# Reading a minibinder's interface with ribosomal protein uL24

A lone tryptophan sits among charged residues near the C-terminus of the target, archaeal large ribosomal subunit protein uL24. The binder is a helical miniprotein of 94 residues. All structures and binding changes here are computational predictions, not experimental observations.

Target sequence: MTRPGKSRKMAHEAPNHRKSDAVRATLSPELRERVRSRSVRVRKNDSVRVLRGEFKGVEGKVTKVLTDVGRITIEGVTREKIAGGTVPVKIHVSNVMVNNLNLDDKWRRQVLEKTS

Starting binder: SNRDLNRQIVLAELAIEQAESAAQLRRQLRAFAEVAEDYARENEGRDERKARIYRRLVRIARRLLARLPEEASKEEYKNAFREIAAEIRRYLAQ

This is the structural model for those sequences.
Amino acid sequence: MTRPGKSRKMAHEAPNHRKSDAVRATLSPELRERVRSRSVRVRKNDSVRVLRGEFKGVEGKVTKVLTDVGRITIEGVTREKIAGGTVPVKIHVSNVMVNNLNLDDKWRRQVLEKTS
Amino acid sequence: SNRDLNRQIVLAELAIEQAESAAQLRRQLRAFAEVAEDYARENEGRDERKARIYRRLVRIARRLLARLPEEASKEEYKNAFREIAAEIRRYLAQ
Repeated sequence: MTRPGKSRKMAHEAPNHRKSDAVRATLSPELRERVRSRSVRVRKNDSVRVLRGEFKGVEGKVTKVLTDVGRITIEGVTREKIAGGTVPVKIHVSNVMVNNLNLDDKWRRQVLEKTS
Repeated sequence: SNRDLNRQIVLAELAIEQAESAAQLRRQLRAFAEVAEDYARENEGRDERKARIYRRLVRIARRLLARLPEEASKEEYKNAFREIAAEIRRYLAQ
């Protein structure tokens, strides 16, 4: 964040709602009815199901959220490298559904309760 | 408006339904207590009836949280969330 100003400044002056929308995923039908919202900003330790693509049908907990590119990593979802070892697969949030909400986070709870 | 309290019922019910472990439920109960403490403070001097219900909910949570983590079971944490939801429902019925 210390690069000279032109590209960084333009990114920071863009409305922040586009960044937050970049990491929103749909909620399962049950959760949509319960929390009265169709989507949520994905958080670490949410449980998700991959809806389409190479990993369709996989479920797991979110291990990392990559806000700048709208992608997440999921526990146990990795690729083998040619040189050995594994790397986490980065999955775009448009391809996942949240089916279990992490409620450990005070800030998540406040967002869900935002009428006090 | 009581939207905040209705949402607390939903979140308590989700915590019970989604429960995987006592440790998970304890973390969630602590997060709940912190939010409830904030709401109690925000309502003091403004909506004293709502401040009182949030203080009661904090008391339910903190009584269990005062025990060592390994001393309380998953079912005890679920019961704390059930008591929280029940207390809110009684408040809303008035």

At the start, binder helix 1 lies against target Leu31, Arg34 and Val35 and reaches target Arg109, Leu112 and Glu113. Helix 2 follows the target loop from Leu103 to Glu113. Each candidate mutates the incumbent, the best design so far, and its mutations carry forward only if it becomes the new incumbent. Residues belong to the binder unless marked as the target's.

## Candidate 1

Evaluate alanine 31 to aspartate: is the predicted binder better, worse or equivalent?

Prediction: Worse. Ala31, on helix 2, only grazes target Leu103, Asp104, Lys106 and Arg109. Aspartate could be repelled by target Asp104 in this arrangement, but the candidate cannot be placed reliably enough to tell.

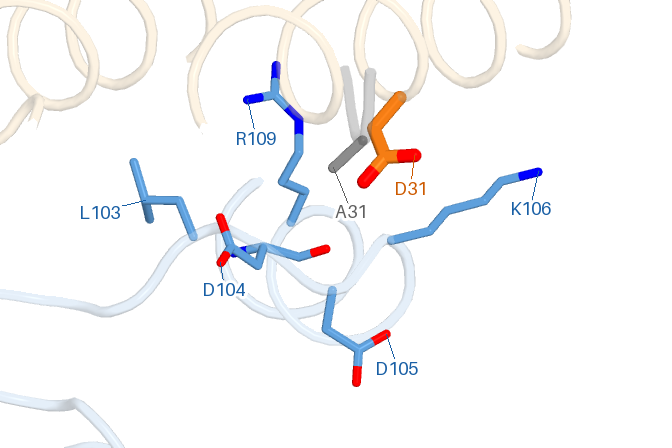
Alanine 31 to aspartate, with the old side chain gray, the new one orange, and target Leu103, Asp104, Asp105, Lys106 and Arg109 blue. The close-ups each come from a single predicted structure, whose polar contacts are dashed; the discussion ignores those that don't recur across predictions.

## Candidate 2

Is the candidate with valine 10 to tyrosine and leucine 11 to aspartate expected to bind more strongly?

Prediction: No, far more weakly. On helix 1, Val10 rests against target Arg34, and Leu11 against target Arg109, Leu112 and Glu113. No dependable complex emerges after the mutations. Putting a charge in place of a packed leucine is probably costly, though the bulky tyrosine may contribute.

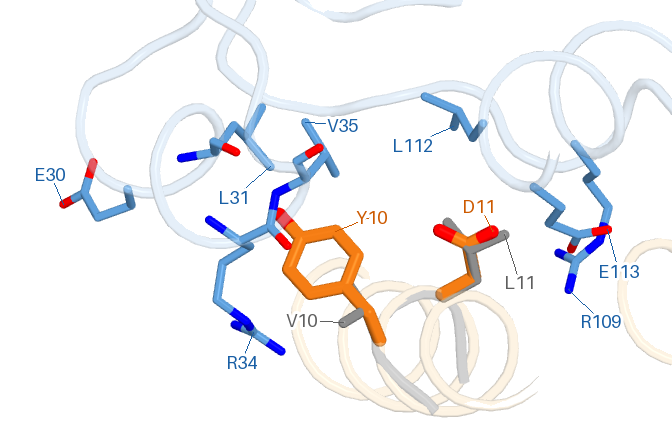
Valine 10 to tyrosine and leucine 11 to aspartate, overlaid on the incumbent's pose near target Arg34, Arg109, Leu112 and Glu113.

## Candidate 3

True or false: relative to the incumbent, alanine 12 to leucine would favor modelled binding.

Prediction: True. Ala12, on helix 1, has no lasting target contact, whereas leucine brushes target Arg109, and nearby Leu14 gains contact with target Leu103. These modest changes may extend the nonpolar interface, but they explain the gain only partly. Leu12 carries forward in the new incumbent.

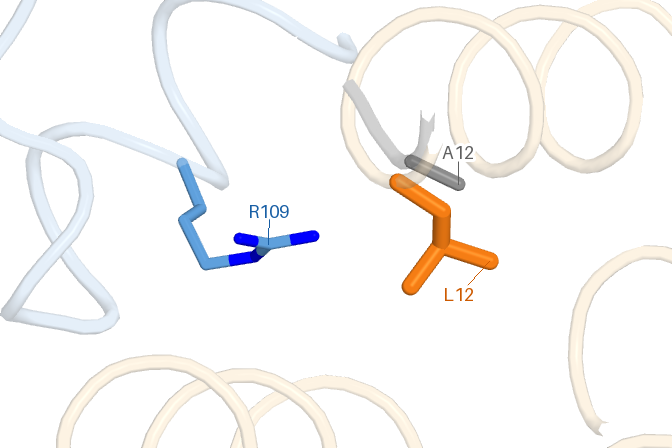
Alanine 12 to leucine, beside target Arg109.

## Candidate 4

Should alanine 31 to arginine and phenylalanine 32 to tyrosine go into the affinity-maturation round?

Prediction: No; they seem to undermine binding severely. On helix 2, position 31 trades contact with target Asp105 for target Arg108, bringing two positive charges together. Position 32 moves from grazing target Arg109 to lying against target Trp107. The binder shifts, and Arg7 and Gln8 lose hydrogen bonds to target Leu112 and Glu113. Repulsion is a plausible cause, but neither mutation is tested alone.

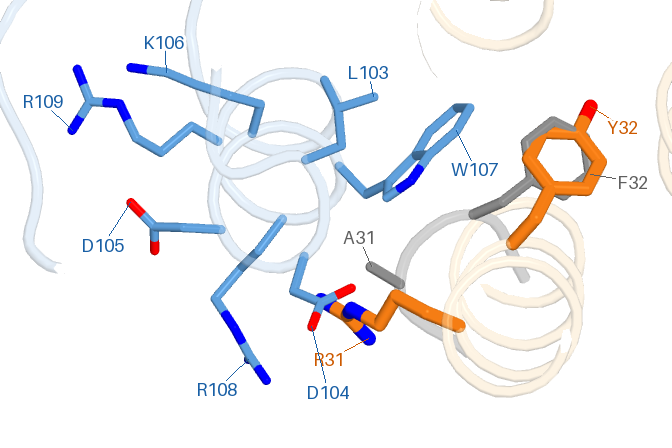
Alanine 31 to arginine and phenylalanine 32 to tyrosine, with target Asp105, Trp107, Arg108 and Arg109.

## Candidate 5

Evaluate arginine 7 to leucine with glutamine 8 to asparagine: is the predicted binder better, worse or equivalent?

Prediction: Better. Arg7, on helix 1, hydrogen-bonds to target Val35, Leu112 and Thr115 but sits near the like charge of target Arg36. Leucine instead nestles against target Val35 and Val111. Position 8 exchanges a hydrogen bond to target Glu113 for one to target Trp107.

The binder repositions, bringing Leu11 and Leu12 onto that tryptophan as Leu11 leaves target Arg109 and Glu113. Less repulsion and more nonpolar burial probably outweigh the lost bonds. Both mutations join the incumbent.

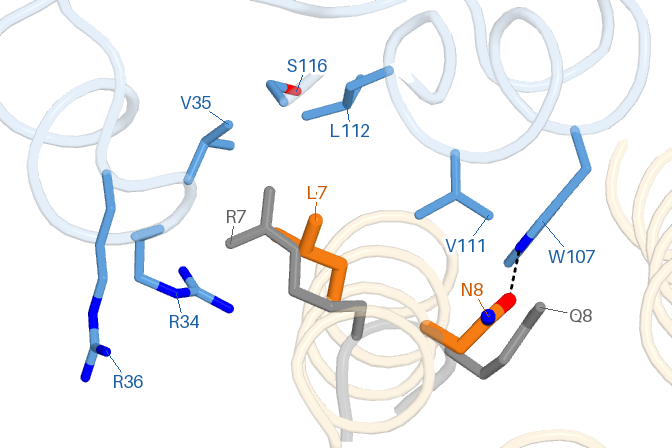
Arginine 7 to leucine and glutamine 8 to asparagine, with target Val35, Arg36, Trp107 and Val111.

## Candidate 6

Is the candidate with glutamate 13 to lysine and alanine 31 to arginine a stronger binder in the model?

Prediction: No, it is much weaker. Glu13, on helix 1, forms a salt bridge with target Arg34, which lysine cannot replace. Ala31 touches target Trp107, while arginine reaches the backbone of target Asp104, and Gln28 loses its contact with the tryptophan. Either loss could matter.

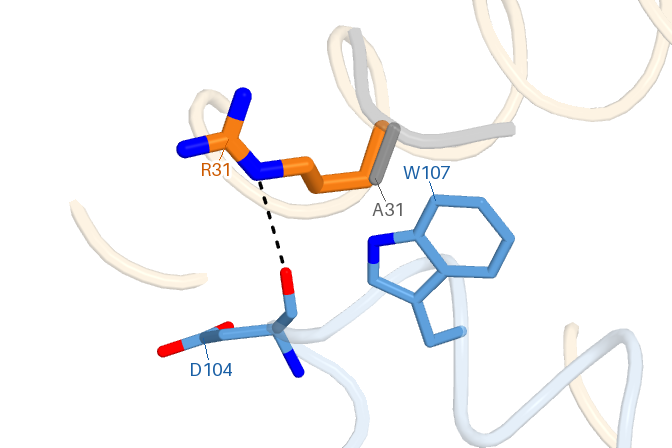
Alanine 31 to arginine, with target Asp104 and Trp107.

## Candidate 7

True or false: valine 10 to glutamate with glutamate 17 to tyrosine would favor computed binding.

Prediction: False; the pair would disfavor it. Both original helix 1 residues meet target Arg34. Glu10 gains a salt bridge with target Arg36, and Tyr17 removes a like-charge pairing with target Glu30. However, tyrosine merely leans on target Arg34, which loses its bridges to both positions 13 and 17. The gains apparently do not repay that loss.

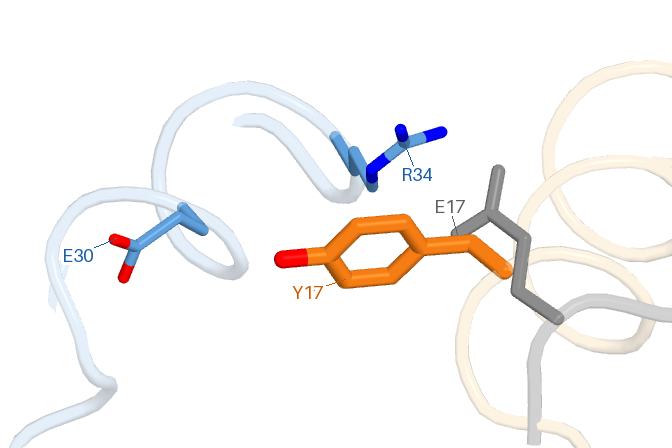
Glutamate 17 to tyrosine, with target Glu30 and Arg34.

## Candidate 8

Should glutamate 13 to glutamine and phenylalanine 32 to tyrosine be taken into affinity maturation?

Prediction: No; they appear to weaken binding greatly. Neutral Gln13 gives up the salt bridge and hardly reaches target Arg34. Tyr32 still meets target Trp107, as phenylalanine does, but Asn8 and Ala31 lose hold of that ring. The missing charge, the added hydroxyl or both may be responsible.

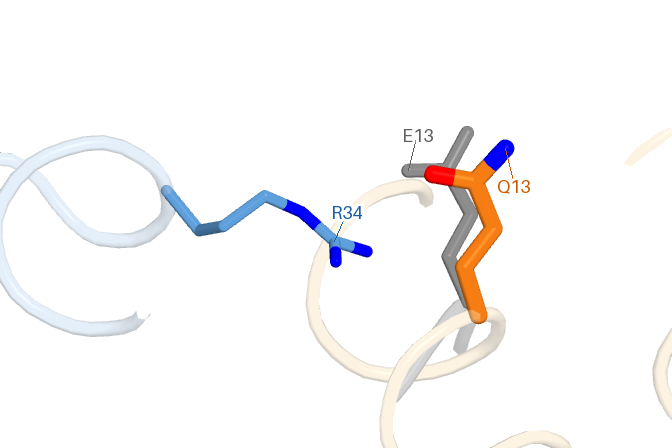
Glutamate 13 to glutamine, beside target Arg34.

## Candidate 9

Evaluate asparagine 8 to proline with alanine 31 to aspartate: is expected binding better, worse or equivalent?

Prediction: Far worse. Asn8 and Ala31 both engage target Trp107, and the candidate has no trustworthy bound arrangement. Proline cannot make asparagine's side-chain hydrogen bond and tends to break helices. That makes it a reasonable suspect, although its effect is not separated from the aspartate's.

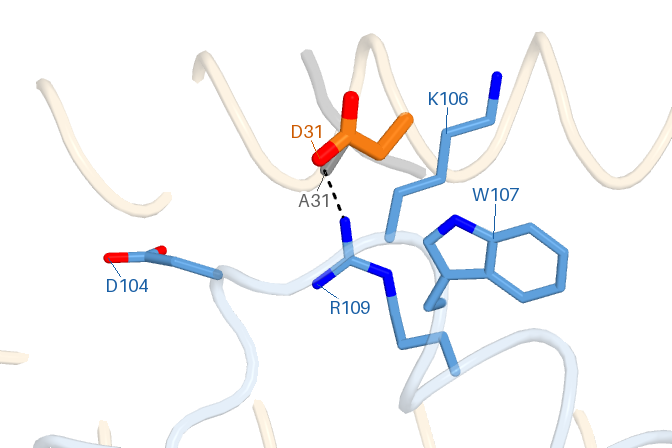
Alanine 31 to aspartate, with target Asp104, Lys106, Trp107 and Arg109.

## Candidate 10

Do asparagine 8 to serine and tyrosine 39 to leucine make a stronger predicted binder?

Prediction: No, a far weaker one. Asn8 hydrogen-bonds to target Trp107, and Tyr39, on helix 2, covers target Val111. Their smaller replacements only skim that valine. Leu11 also loses contact with it, while Gln28 and Ala31 come off the tryptophan, suggesting that the whole patch loosens.

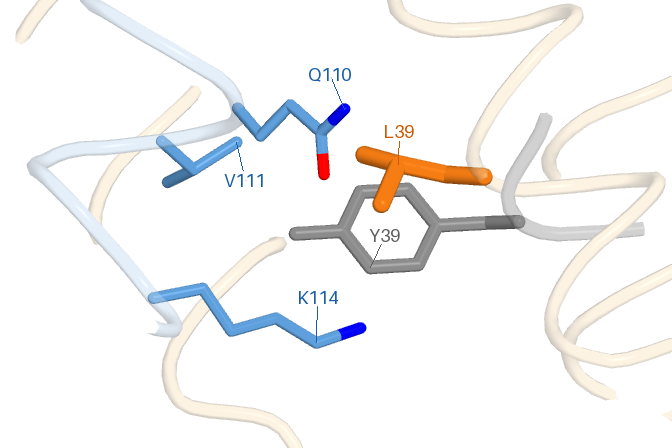
Tyrosine 39 to leucine, with target Gln110, Val111 and Lys114.

## Candidate 11

True or false: leucine 11 to phenylalanine with alanine 80 to valine would favor modelled binding.

Prediction: False; binding would suffer. Leu11 fits among target Trp107, Val111 and Leu112. Phenylalanine adds target Leu103 and Arg108 but leaves the valine, as does Tyr39, so the ring may be too bulky here. Position 80, on helix 4, has no persistent target contact in either form, though an effect on the fold is possible.

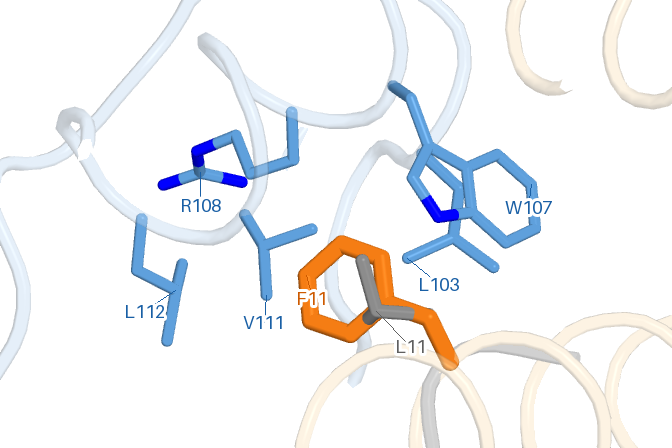
Leucine 11 to phenylalanine, among target Leu103, Trp107, Arg108, Val111 and Leu112.

## Candidate 12

Should alanine 31 to aspartate and tyrosine 39 to phenylalanine go into the affinity-maturation round?

Prediction: Yes; together they seem to boost binding. Phe39 keeps an aromatic ring on target Val111 while shedding the hydroxyl, which may suit that nonpolar partner. Asp31 trades alanine's packing against target Trp107 for glancing contact with target Asp104, Lys106 and Trp107. Arg3 and Asp4 settle onto target Thr115, and Arg3 bonds to the backbone of target Val35, although Glu20 loses its salt bridge with target Lys61.

Both mutations join the incumbent. Asp31 is unfavorable alone in the starting design, so the shifted pose may accommodate it, or Phe39 may offset its cost.

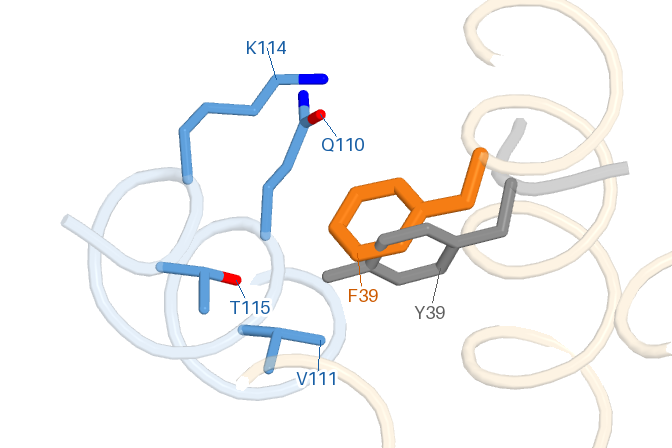
Tyrosine 39 to phenylalanine, with target Gln110, Val111, Lys114 and Thr115.

## Candidate 13

Evaluate aspartate 38 to lysine with phenylalanine 39 to serine: is the predicted binder better, worse or equivalent?

Prediction: Worse. Reversing the charge at position 38, on helix 2, replaces a salt bridge to target Lys106 with simple contact against target Gln110. Serine loses phenylalanine's hold on target Val111, and Arg3, Asp4 and Leu7 all release target Thr115. Lost charge pairing and lost packing may both count.

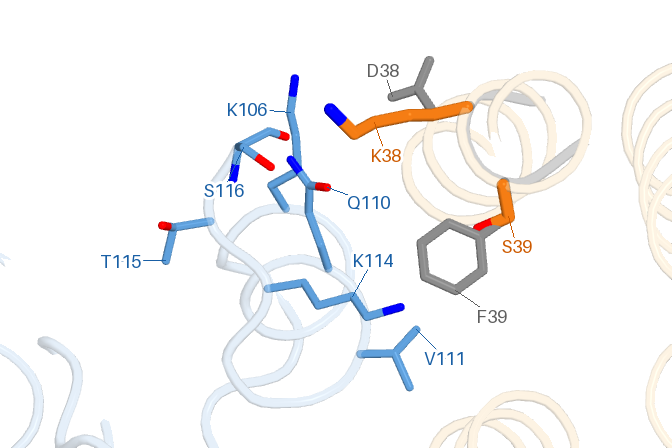
Aspartate 38 to lysine and phenylalanine 39 to serine, with target Lys106, Gln110, Val111 and Thr115.

## Candidate 14

Is the leucine 7 to phenylalanine candidate expected to be a stronger binder?

Prediction: No, it is far weaker. Leu7 sits among target Val35, Val111 and Thr115, linking two segments of the site. Phenylalanine instead meets target Val111, Leu112 and Ser116, and Arg3 and Asp4 lose their contacts with target Thr115. Arg3 also loses its bond to target Val35. The larger ring probably displaces the start of helix 1.

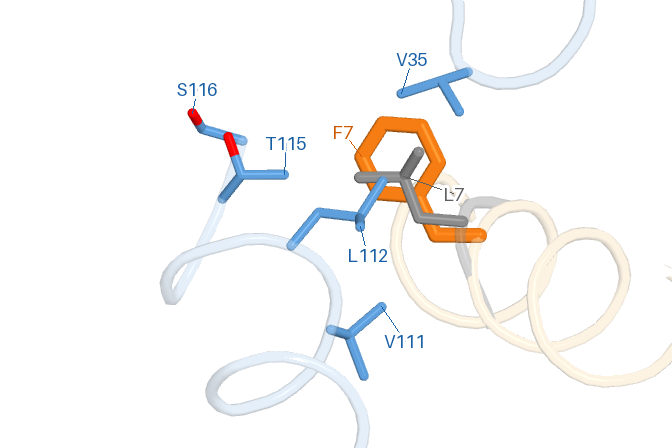
Leucine 7 to phenylalanine, among target Val35, Val111, Leu112, Thr115 and Ser116.

## Candidate 15

True or false: alanine 15 to isoleucine with phenylalanine 39 to valine would favor computed binding.

Prediction: False; the pair would strongly disfavor it. Ala15, on helix 1, lies just within reach of target Leu103 and Trp107, while Phe39 covers target Val111. Isoleucine might crowd the first spot and valine underfill the second, but the candidate's placement is too uncertain to confirm either.

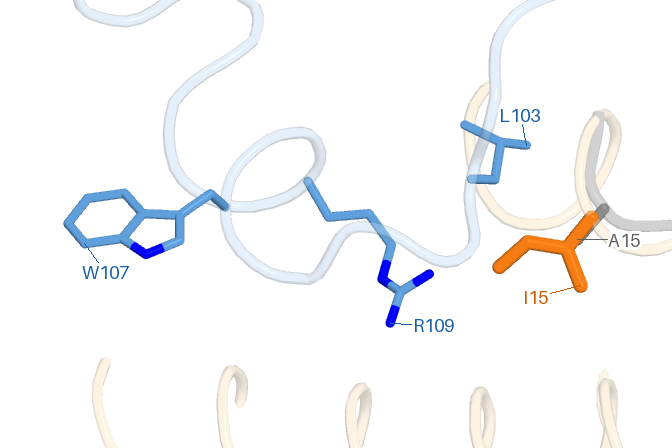
Alanine 15 to isoleucine, with target Leu103, Trp107 and Arg109.

## Candidate 16

Should phenylalanine 32 to asparagine be taken into affinity maturation?

Prediction: No; it seems to undermine binding sharply. Phe32 lies against target Trp107, whereas asparagine hydrogen-bonds to target Arg109. The binder shifts, with Leu7 sliding from target Val111 toward target Leu112 and Glu113. A small polar side chain appears to be a poor substitute for this aromatic contact.

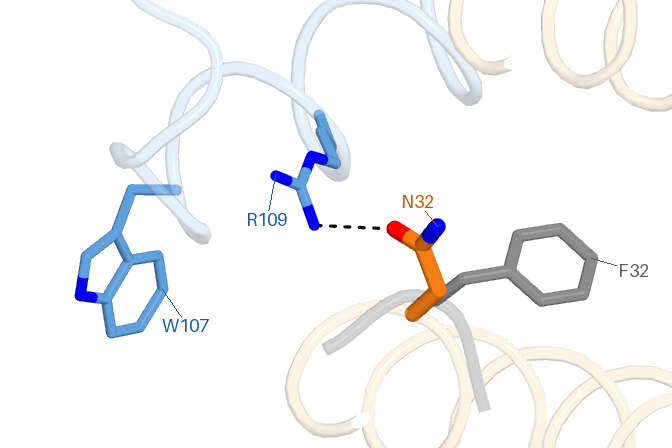
Phenylalanine 32 to asparagine, with target Trp107 and Arg109.

## Candidate 17

Evaluate aspartate 4 to glutamate with phenylalanine 39 to leucine: is expected binding better, worse or equivalent?

Prediction: Worse. Asp4, early in helix 1, rests on target Thr115, and Phe39 on target Val111. Both contacts become marginal, and Arg3 loses its bond to the backbone of target Val35. One mutation preserves charge and the other nonpolar character, so shape probably matters too.

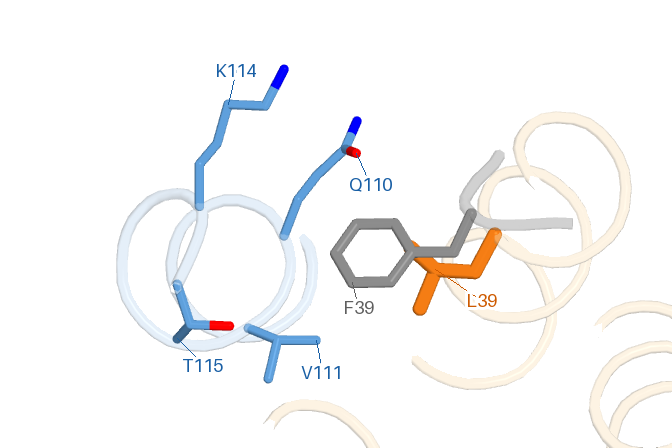
Phenylalanine 39 to leucine, with target Gln110, Val111, Lys114 and Thr115.

## Candidate 18

Do valine 10 to tyrosine and glutamine 28 to leucine make a stronger predicted binder?

Prediction: No, a much weaker one. Val10 touches target Arg34, while Gln28, on helix 2, hydrogen-bonds to target Asp104 and flanks target Trp107. Leucine cannot make that bond, and tyrosine may crowd the arginine. Without a reliable model of this complex, the cause stays open.

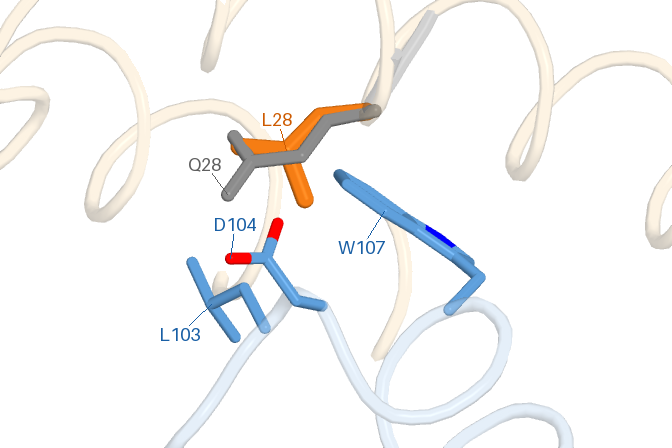
Glutamine 28 to leucine, overlaid on the incumbent's pose near target Leu103, Asp104 and Trp107.

## What this target wants from a binder

Candidate 12 is the best design overall, with a confidently modelled interface and far better predicted binding than the start. It carries arginine 7 to leucine, glutamine 8 to asparagine, alanine 12 to leucine, alanine 31 to aspartate and tyrosine 39 to phenylalanine.

Final binder: SNRDLNLNIVLLELAIEQAESAAQLRRQLRDFAEVAEDFARENEGRDERKARIYRRLVRIARRLLARLPEEASKEEYKNAFREIAAEIRRYLAQ

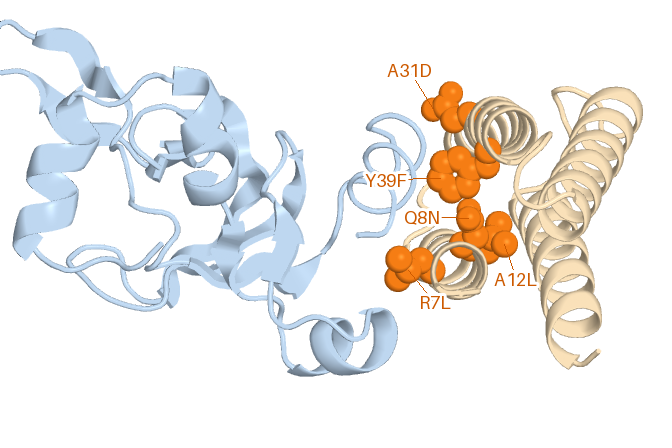
The whole final complex, with the target pale blue, the binder pale orange and side chains that differ from the start as orange spheres.

The predictions favor a closely fitted nonpolar surface around target Trp107 and Val111. Leu11, Leu12 and Phe32 surround the tryptophan, supported by the amides Asn8 and Gln28. Leu7, Leu11 and Phe39 cover the valine. Leucine's size appears to suit positions 7 and 11, while phenylalanine suits 32 and 39.

Around this core, they favor complementary charges: Glu13 and Glu17 with target Arg34, Arg27 with target Asp104, Asp38 with target Lys106, and Glu42 with target Lys114. The roles of Arg27 and Glu42 rest on modelled contacts alone.

The clearest things to avoid are phenylalanine at 7 and asparagine at 32. Paired mutations also caution against removing the acids at 13, 17 and 38, placing charge or a ring at 11, and losing the ring at 39. The same goes for proline or serine at 8, tyrosine at 10 or 32, and arginine at 31. Aspartate at 31 appears in both favored and disfavored candidates, so it needs judging alongside the pose and the mutations that accompany it.